The starting design was a 65-residue minibinder, two helices joined by a short loop, set against a largely helical ESAT-6-like protein from Nonomuraea.

Target sequence: MGAEPQTQVSEADLKAAIGLIEDAATKLRTIQRDLDTAGATLKTSWVGQSEAAFHAVHVKWHERMDVILGSLHRLAENIGSSGKNYAAFNQERAEAMNHIAQLISAKPL

Starting design: NPIIEALETLEDHLEDNADYLEKEVLEEFADDPEILEEFSDPLPKVRRILRRVRRAVRRVIRALR

Predicted structure:
Amino acid sequence: MGAEPQTQVSEADLKAAIGLIEDAATKLRTIQRDLDTAGATLKTSWVGQSEAAFHAVHVKWHERMDVILGSLHRLAENIGSSGKNYAAFNQERAEAMNHIAQLISAKPL
Amino acid sequence: NPIIEALETLEDHLEDNADYLEKEVLEEFADDPEILEEFSDPLPKVRRILRRVRRAVRRVIRALR
């Protein structure tokens, strides 16, 4: 009973960090989709060189975002591995892991 | 501590990749202000999001020590 305050502070930090990482992954994927939409819209008004330049950077942006999302997933995994085995904490971690994994697999080129 | 070491490595990796995104856009589109305008909103948002993640990871590192 006397160890609860220290354990809760550490778990609160782990829970908040995993939630922030999941929120970050969601927001990054939304930014990617908005950029994809903007690129498709602008394609109708750009001449060939500008279209080709945008496409080249857009492909590299997708590749880099994949690396970033993968790193976010590994961060959440490592943070979750350091936590105590409480059922609610493990459930939230598993939900965040699944959501981040879905975001990684949902990036068309 | 291997977990702390992994967290620090991934934190640095995130920062490096955010910097690379910015450099690639600025270098490729230096002469295309209309295209640069399309990235003017997403770039600072990505950096802000990753900075919040970095702060959260640093709090975890302190809790593990």

All structures here were predicted, and effects on binding were inferred by scoring their interfaces, not measured.

The binder's first helix ran along the target from S82 to A53, laying L7, L10, L14 and L21 against it. Its loop lay by target S50, and its second helix returned past target F54, W61, I31, L28 and L14. The interface was mostly hydrophobic, with hydrogen bonds from binder H13, N17 and D32. Each new design carried substitutions in the best binder so far, called the baseline.

## Design 1

The substitutions were H13->R, E24->D, K45->R and A56->D. H13 had hydrogen-bonded to target S71, while the others had touched target K60, I31 and A17, respectively. The design was far inferior by the score and had no reliable predicted pose. Burying aspartate against target A17 may have been costly, but no single cause could be identified.

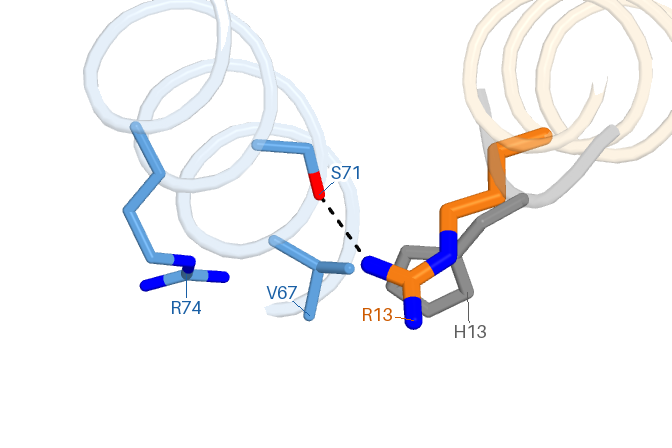
H13->R near target V67, S71 and R74, with the old side chain gray, the new one orange and target residues blue. Throughout, dashed lines are the polar contacts of just the one model drawn; a bond that most other predictions lack is treated as absent in the text.

## Design 2

L7->K changed a leucine resting on target N78 and I79, and D32->L removed a hydrogen-bond partner of target S50. A weaker binder was expected, and its placement was uncertain. Each substitution plausibly mismatched its surroundings, putting a charge beside an isoleucine or a hydrocarbon beside a hydroxyl.

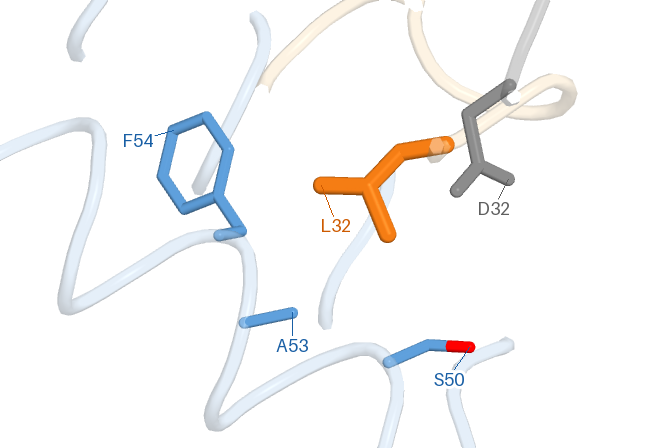
D32->L beside target S50, A53 and F54.

## Design 3

L7->P and N17->P both fell in the first helix, where L7 had contacted target N78 and I79, and N17 had touched target I68 and hydrogen-bonded to R64. By the score, the result was greatly inferior. No dependable pose emerged. Proline cannot donate a backbone hydrogen bond, so the pair probably disrupted the helix.

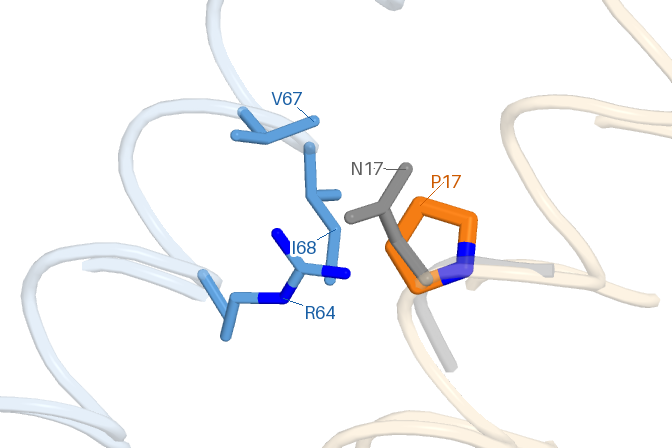
N17->P near target R64, V67 and I68.

## Design 4

E24->K, E34->R and L64->K altered residues that had met target K60, grazed W46 and rested on S82, respectively. This design was expected to bind more weakly and could not be positioned with confidence. All three substitutions made the binder more positive, and K24 may have been repelled by target K60 and R64.

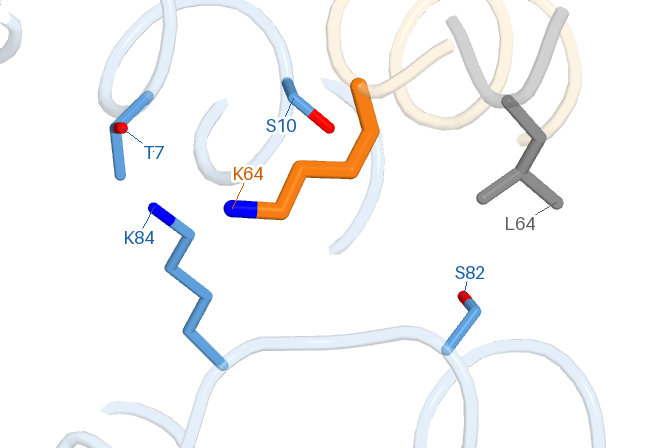
L64->K near target T7, S10, S82 and K84, with the variant laid onto the baseline pose.

## Design 5

This design combined D32->N, I35->V and L43->V. D32 had hydrogen-bonded to target S50, I35 had lain against target W46, S50 and F54, and L43 against target W61. It was superior by the score and became the baseline.

N32 now touched target A53, V35 met A53 and F54, and V43 stayed on W61. Binder E38 gained target F54, while binder F29 lost A53 and F54. Smaller hydrophobic side chains may have let this end settle differently against the aromatic rings, though no substitution could be credited alone.

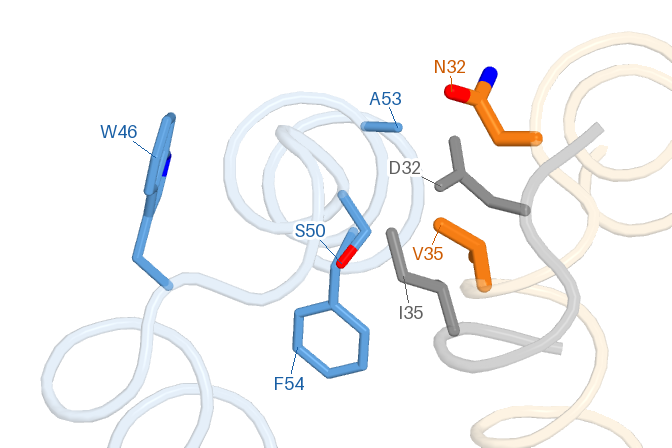
I35->V and D32->N near target W46, S50, A53 and F54.

## Design 6

Two isoleucines entered the second helix: E38->I, where glutamate had lain against target F54, and A63->I, where alanine had touched target S10. The design was expected to be a stronger binder, and both were carried forward. I38 contacted target L42 and F54, and I63 reached target D13. Replacing a carboxylate with hydrocarbon beside leucine and phenylalanine was a likely benefit, although it was not tested separately.

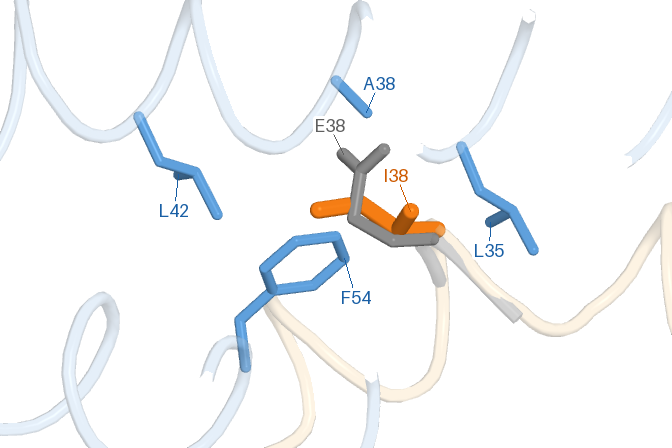
E38->I near target L35, A38, L42 and F54.

## Design 7

The substitutions were A6->E, E24->D, N32->H and E34->K. A6 had brushed target N78, E24 had formed a salt bridge with target R64, N32 had skimmed target Q49, S50 and A53, and E34 had touched target W46. The score was essentially unchanged, so the baseline stood. D24 kept the salt bridge, and E6, H32 and K34 met much the same neighbors as before. These sites apparently accepted some exchange of polar side chains.

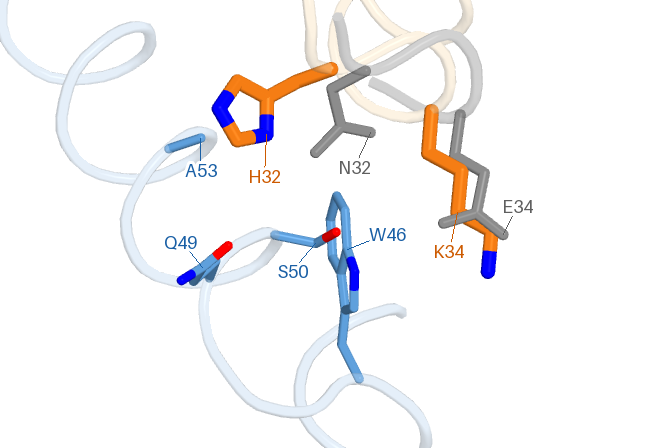
N32->H and E34->K near target W46, Q49, S50 and A53.

## Design 8

V35->Q, R59->I and I63->K changed the second helix. V35 had contacted target S50 and F54, R59 had lacked a steady partner, and I63 had touched target D13. The design proved inferior by the score.

Q35 met target W46 and F54 and hydrogen-bonded to the S50 backbone, K63 formed a salt bridge with target D13, and I59 found no lasting contact. Polar groups shed water on binding, and the new bonds may not have repaid that cost, particularly among the aromatic rings.

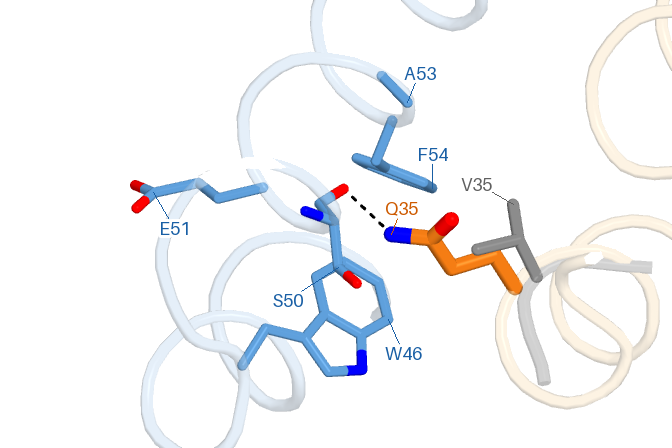
V35->Q near target W46, S50, E51, A53 and F54.

## Design 9

I3->R and L50->I replaced residues lying against target S82 and I68, respectively. Predicted binding stayed about level, and neither was retained. R3 hydrogen-bonded to target S82, but I50 only grazed target L28 and I68, and binder H13 lost its bond to target S71. Gains and losses may have canceled.

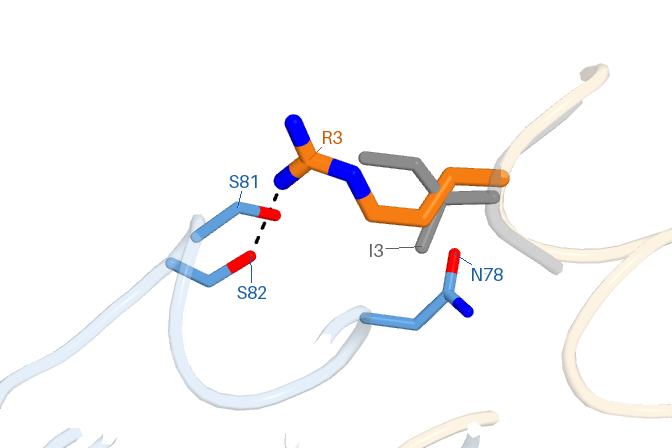
I3->R near target N78, S81 and S82.

## Design 10

Here the substitutions were L10->H, L21->D, V25->L and A56->F. L10 had contacted target R74 and L75, L21 target W61 and R64, V25 target W61, and A56 target A17 and L20. The combination was expected to be a weaker binder.

H10 added a hydrogen bond to target S71, and F56 reached target A16. D21 formed a salt bridge with target R64 but left W61, while L25 moved to target V57. Uncovering the large tryptophan ring may have outweighed the new bonds.

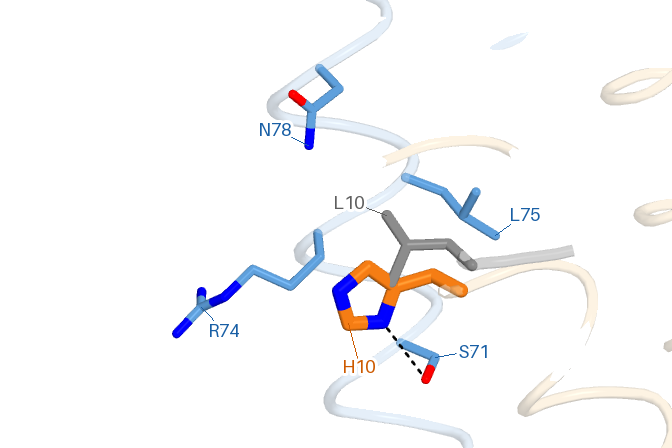
L10->H near target S71, R74, L75 and N78.

## Design 11

A6->L, H13->F and V35->E altered a light contact with target N78, the hydrogen bond to target S71, and the packing against target S50 and F54. The score placed this design far below the baseline, and its pose was unreliable. A charge beside target F54 was one plausible cause, consistent with the glutamine in design 8, though the other substitutions could have contributed.

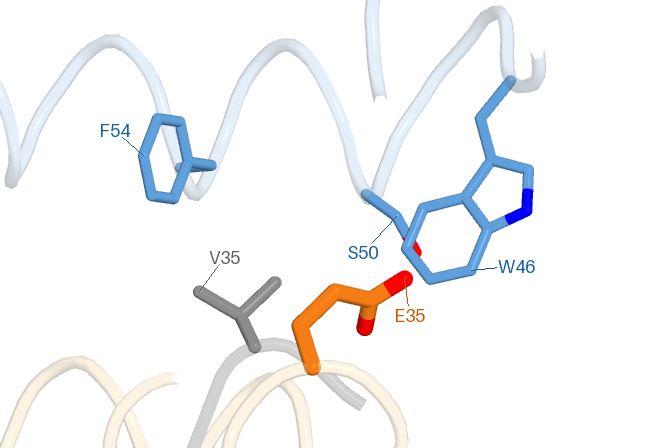
V35->E near target W46, S50 and F54, with the variant laid onto the baseline pose.

## Design 12

E34->R reversed a charge beside target W46, and V60->S replaced a valine touching target L14 and I79. The design was comparable by the score and was not adopted. R34 still met target W46, while S60 kept I79 but lost L14. Neither the charge at position 34 nor the bulk at 60 seemed critical.

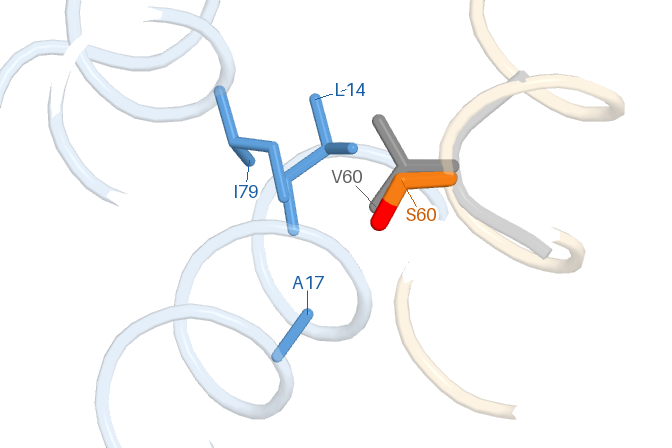
V60->S near target L14, A17 and I79.

## Design 13

N17->L, E28->R and K45->I were combined. N17 had hydrogen-bonded to target R64 and touched I68, E28 had lain on target V57 and formed a salt bridge with K60, and K45 had brushed target I31. Much weaker binding was expected, with no trustworthy pose. Leucine cannot accept a hydrogen bond from arginine, and R28 would face a like charge, so the loss of both polar pairings was a reasonable explanation.

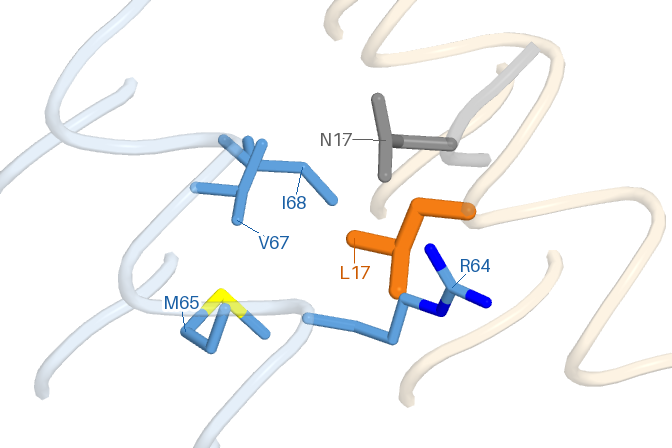
N17->L near target R64, M65, V67 and I68, with the variant laid onto the baseline pose.

## Design 14

A6->L enlarged a residue that had scarcely reached target N78, and I49->S shortened one set against target A24, K27 and L28. The result was markedly inferior by the score. L6 contacted target N78, but binder L7 lost it, and S49 barely reached the isoleucine's former partners. A gap in the hydrophobic packing was a likely cost. However, A6->L had also appeared in design 11 and could have shared the blame.

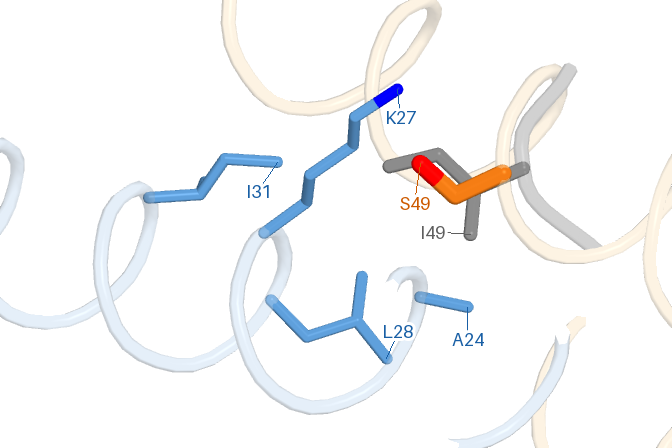
I49->S near target A24, K27, L28 and I31.

## Design 15

This design carried A6->G, L7->D, N32->Q and L64->F. L7 had contacted target N78 and I79, and L64 target S82. A6 had only brushed target N78, and N32 target Q49, S50 and A53. It was expected to be a far weaker binder.

G6 had no steady partner, Q32 remained peripheral, and F64 met target L14. D7 hydrogen-bonded to target N78, but its charge lay against L75. Glycine and aspartate both favor helices poorly, so the first helix may also have been destabilized.

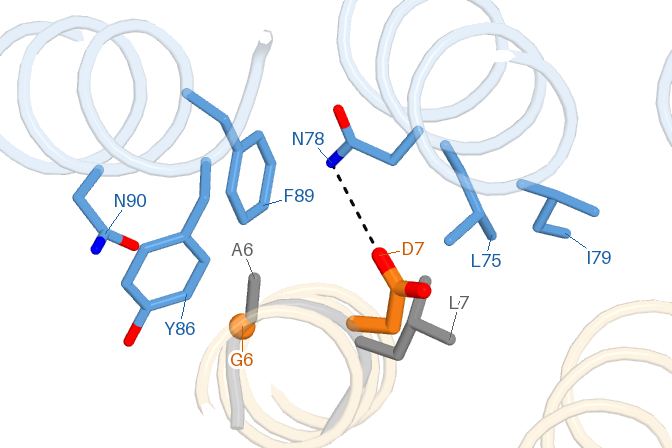
L7->D and A6->G near target L75, N78, I79, Y86, F89 and N90, with the old binder laid onto the new pose.

## Design 16

F29->I was paired with L50->I. F29 had covered target A53, F54 and V57, and L50 had touched target I68. The pair was superior by the score and formed the next baseline.

I29 retained only target V57, I50 lightly touched target L28 and I68, and binder E28 gained packing against target K60. The contacts did not readily explain the improvement. Because L50->I had been part of the neutral design 9, F29->I was the likelier contributor, but it was never tested alone.

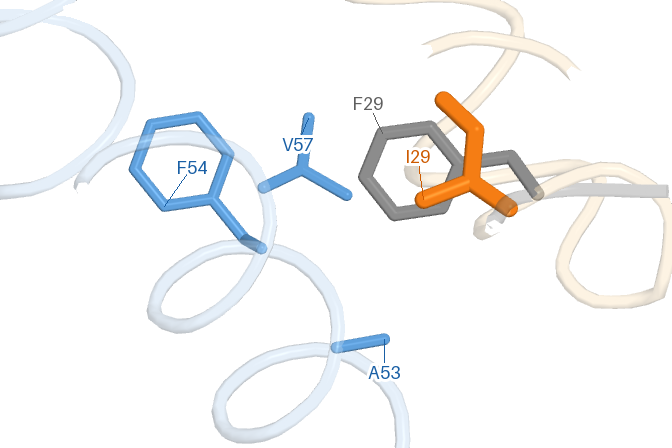
F29->I near target A53, F54 and V57.

## Design 17

The substitutions were I3->R, H13->V, V25->L and E34->G. I3 had rested on target S82 and V25 on target W61, while H13 and E34 had hydrogen-bonded to target S71 and S50. A stronger binder was expected, and all four entered the baseline.

R3 hydrogen-bonded to the target N78 side chain and the backbone of N78 and I79. L25 spanned target V57, K60 and W61, whereas V13 and G34 made only glancing contacts. The added bonds and broader packing probably outweighed the lost bonds. Context seemed to matter, since R3 and L25 had each appeared earlier without an overall gain.

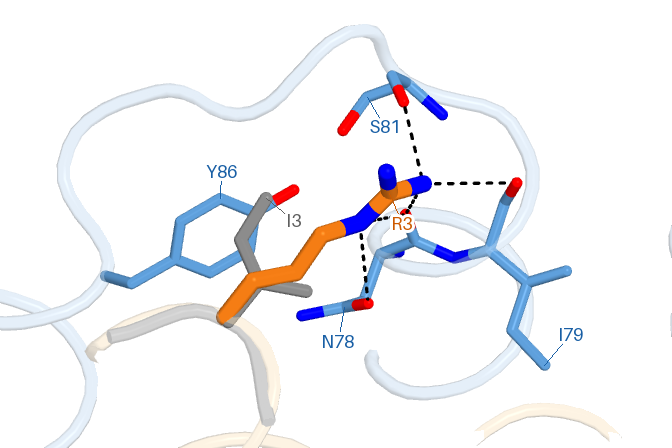
I3->R near target N78, I79, S81 and Y86, with the old binder laid onto the new pose.

## Design 18

L14->S and V60->A shortened two hydrophobic residues. Binder L14 had contacted target I68, S71 and L72, and binder V60 had contacted target L14 and I79. The score hardly moved, and the baseline was kept. S14 only skimmed its neighbors, and A60 retained target I79. New contacts from binder L7, T9 and N17 to target I79, M97 and R64, respectively, may have compensated for the lost packing.

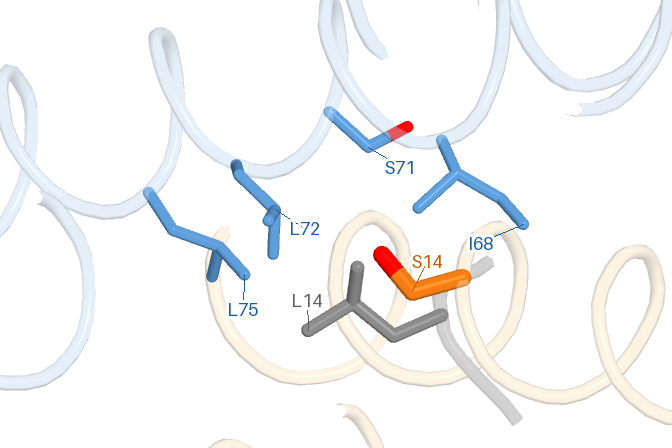
L14->S near target I68, S71, L72 and L75.

## Design 19

R3->I, L21->A, K45->R and V53->L were introduced together. R3 had hydrogen-bonded to target N78 and I79, L21 had lain on target W61 and R64, K45 had grazed target I31, and V53 had touched target L72. By the score, the design was far inferior.

The binder shifted, and A21 had no steady contact. I3 lay against target N78 and I79 without the hydrogen bonds, R45 formed a salt bridge with target D34, and L53 added target A24. Losing the bonds at position 3 and the leucine on target W61 may have loosened the first helix.

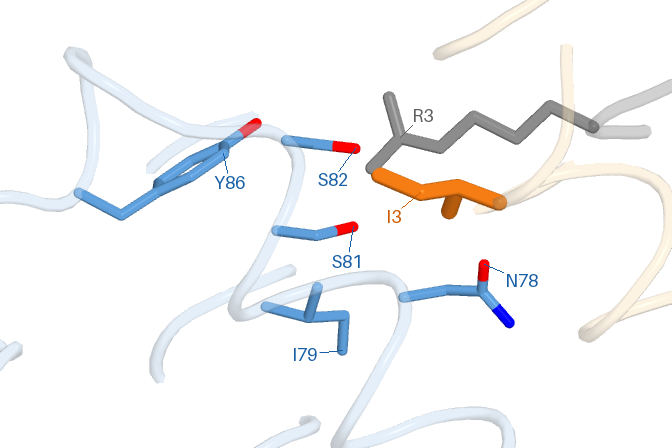
R3->I near target N78, I79, S81, S82 and Y86.

## The resulting binder

Design 17 was the best overall, incorporating the substitutions from designs 5, 6 and 16. It was far superior to the start by the score, and its interface was predicted with confidence.

Final sequence: NPRIEALETLEDVLEDNADYLEKELLEEIADNPGVLEIFSDPVPKVRRIIRRVRRAVRRVIRILR

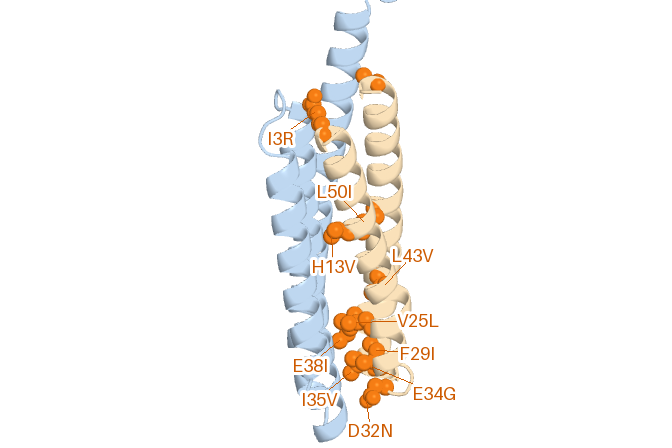
The final complex, with the target pale blue, the binder pale orange and side chains that differed from the start as orange spheres.

The predictions favored hydrophobic coverage of the target's aromatic residues. Binder V35, I38 and F39 surrounded target F54, while L21, L25, F39, V43 and V46 covered target W61. Farther along, binder I49 lay on target A24 and L28, and L10 and V57 on target L75. Greater bulk was not always preferred, since V35, V43 and I29 were smaller than the residues they replaced.

The favored polar contacts were binder R3 with target N78 and I79, N17 with target R64, and E28 with target K60. The hydrogen bond from position 13 appeared dispensable, position 34 accepted either charge or glycine, and positions 14 and 60 tolerated smaller residues.

Although substitutions were always tested in groups, the predictions argued against helical prolines, charges at position 7, polar residues at 35, positive charges at 24 or 28, and loss of hydrophobic bulk at 21 or 49. They favored keeping the hydrophobic core covered, since designs that gave up such coverage for a new hydrogen bond or salt bridge were generally expected to bind more weakly.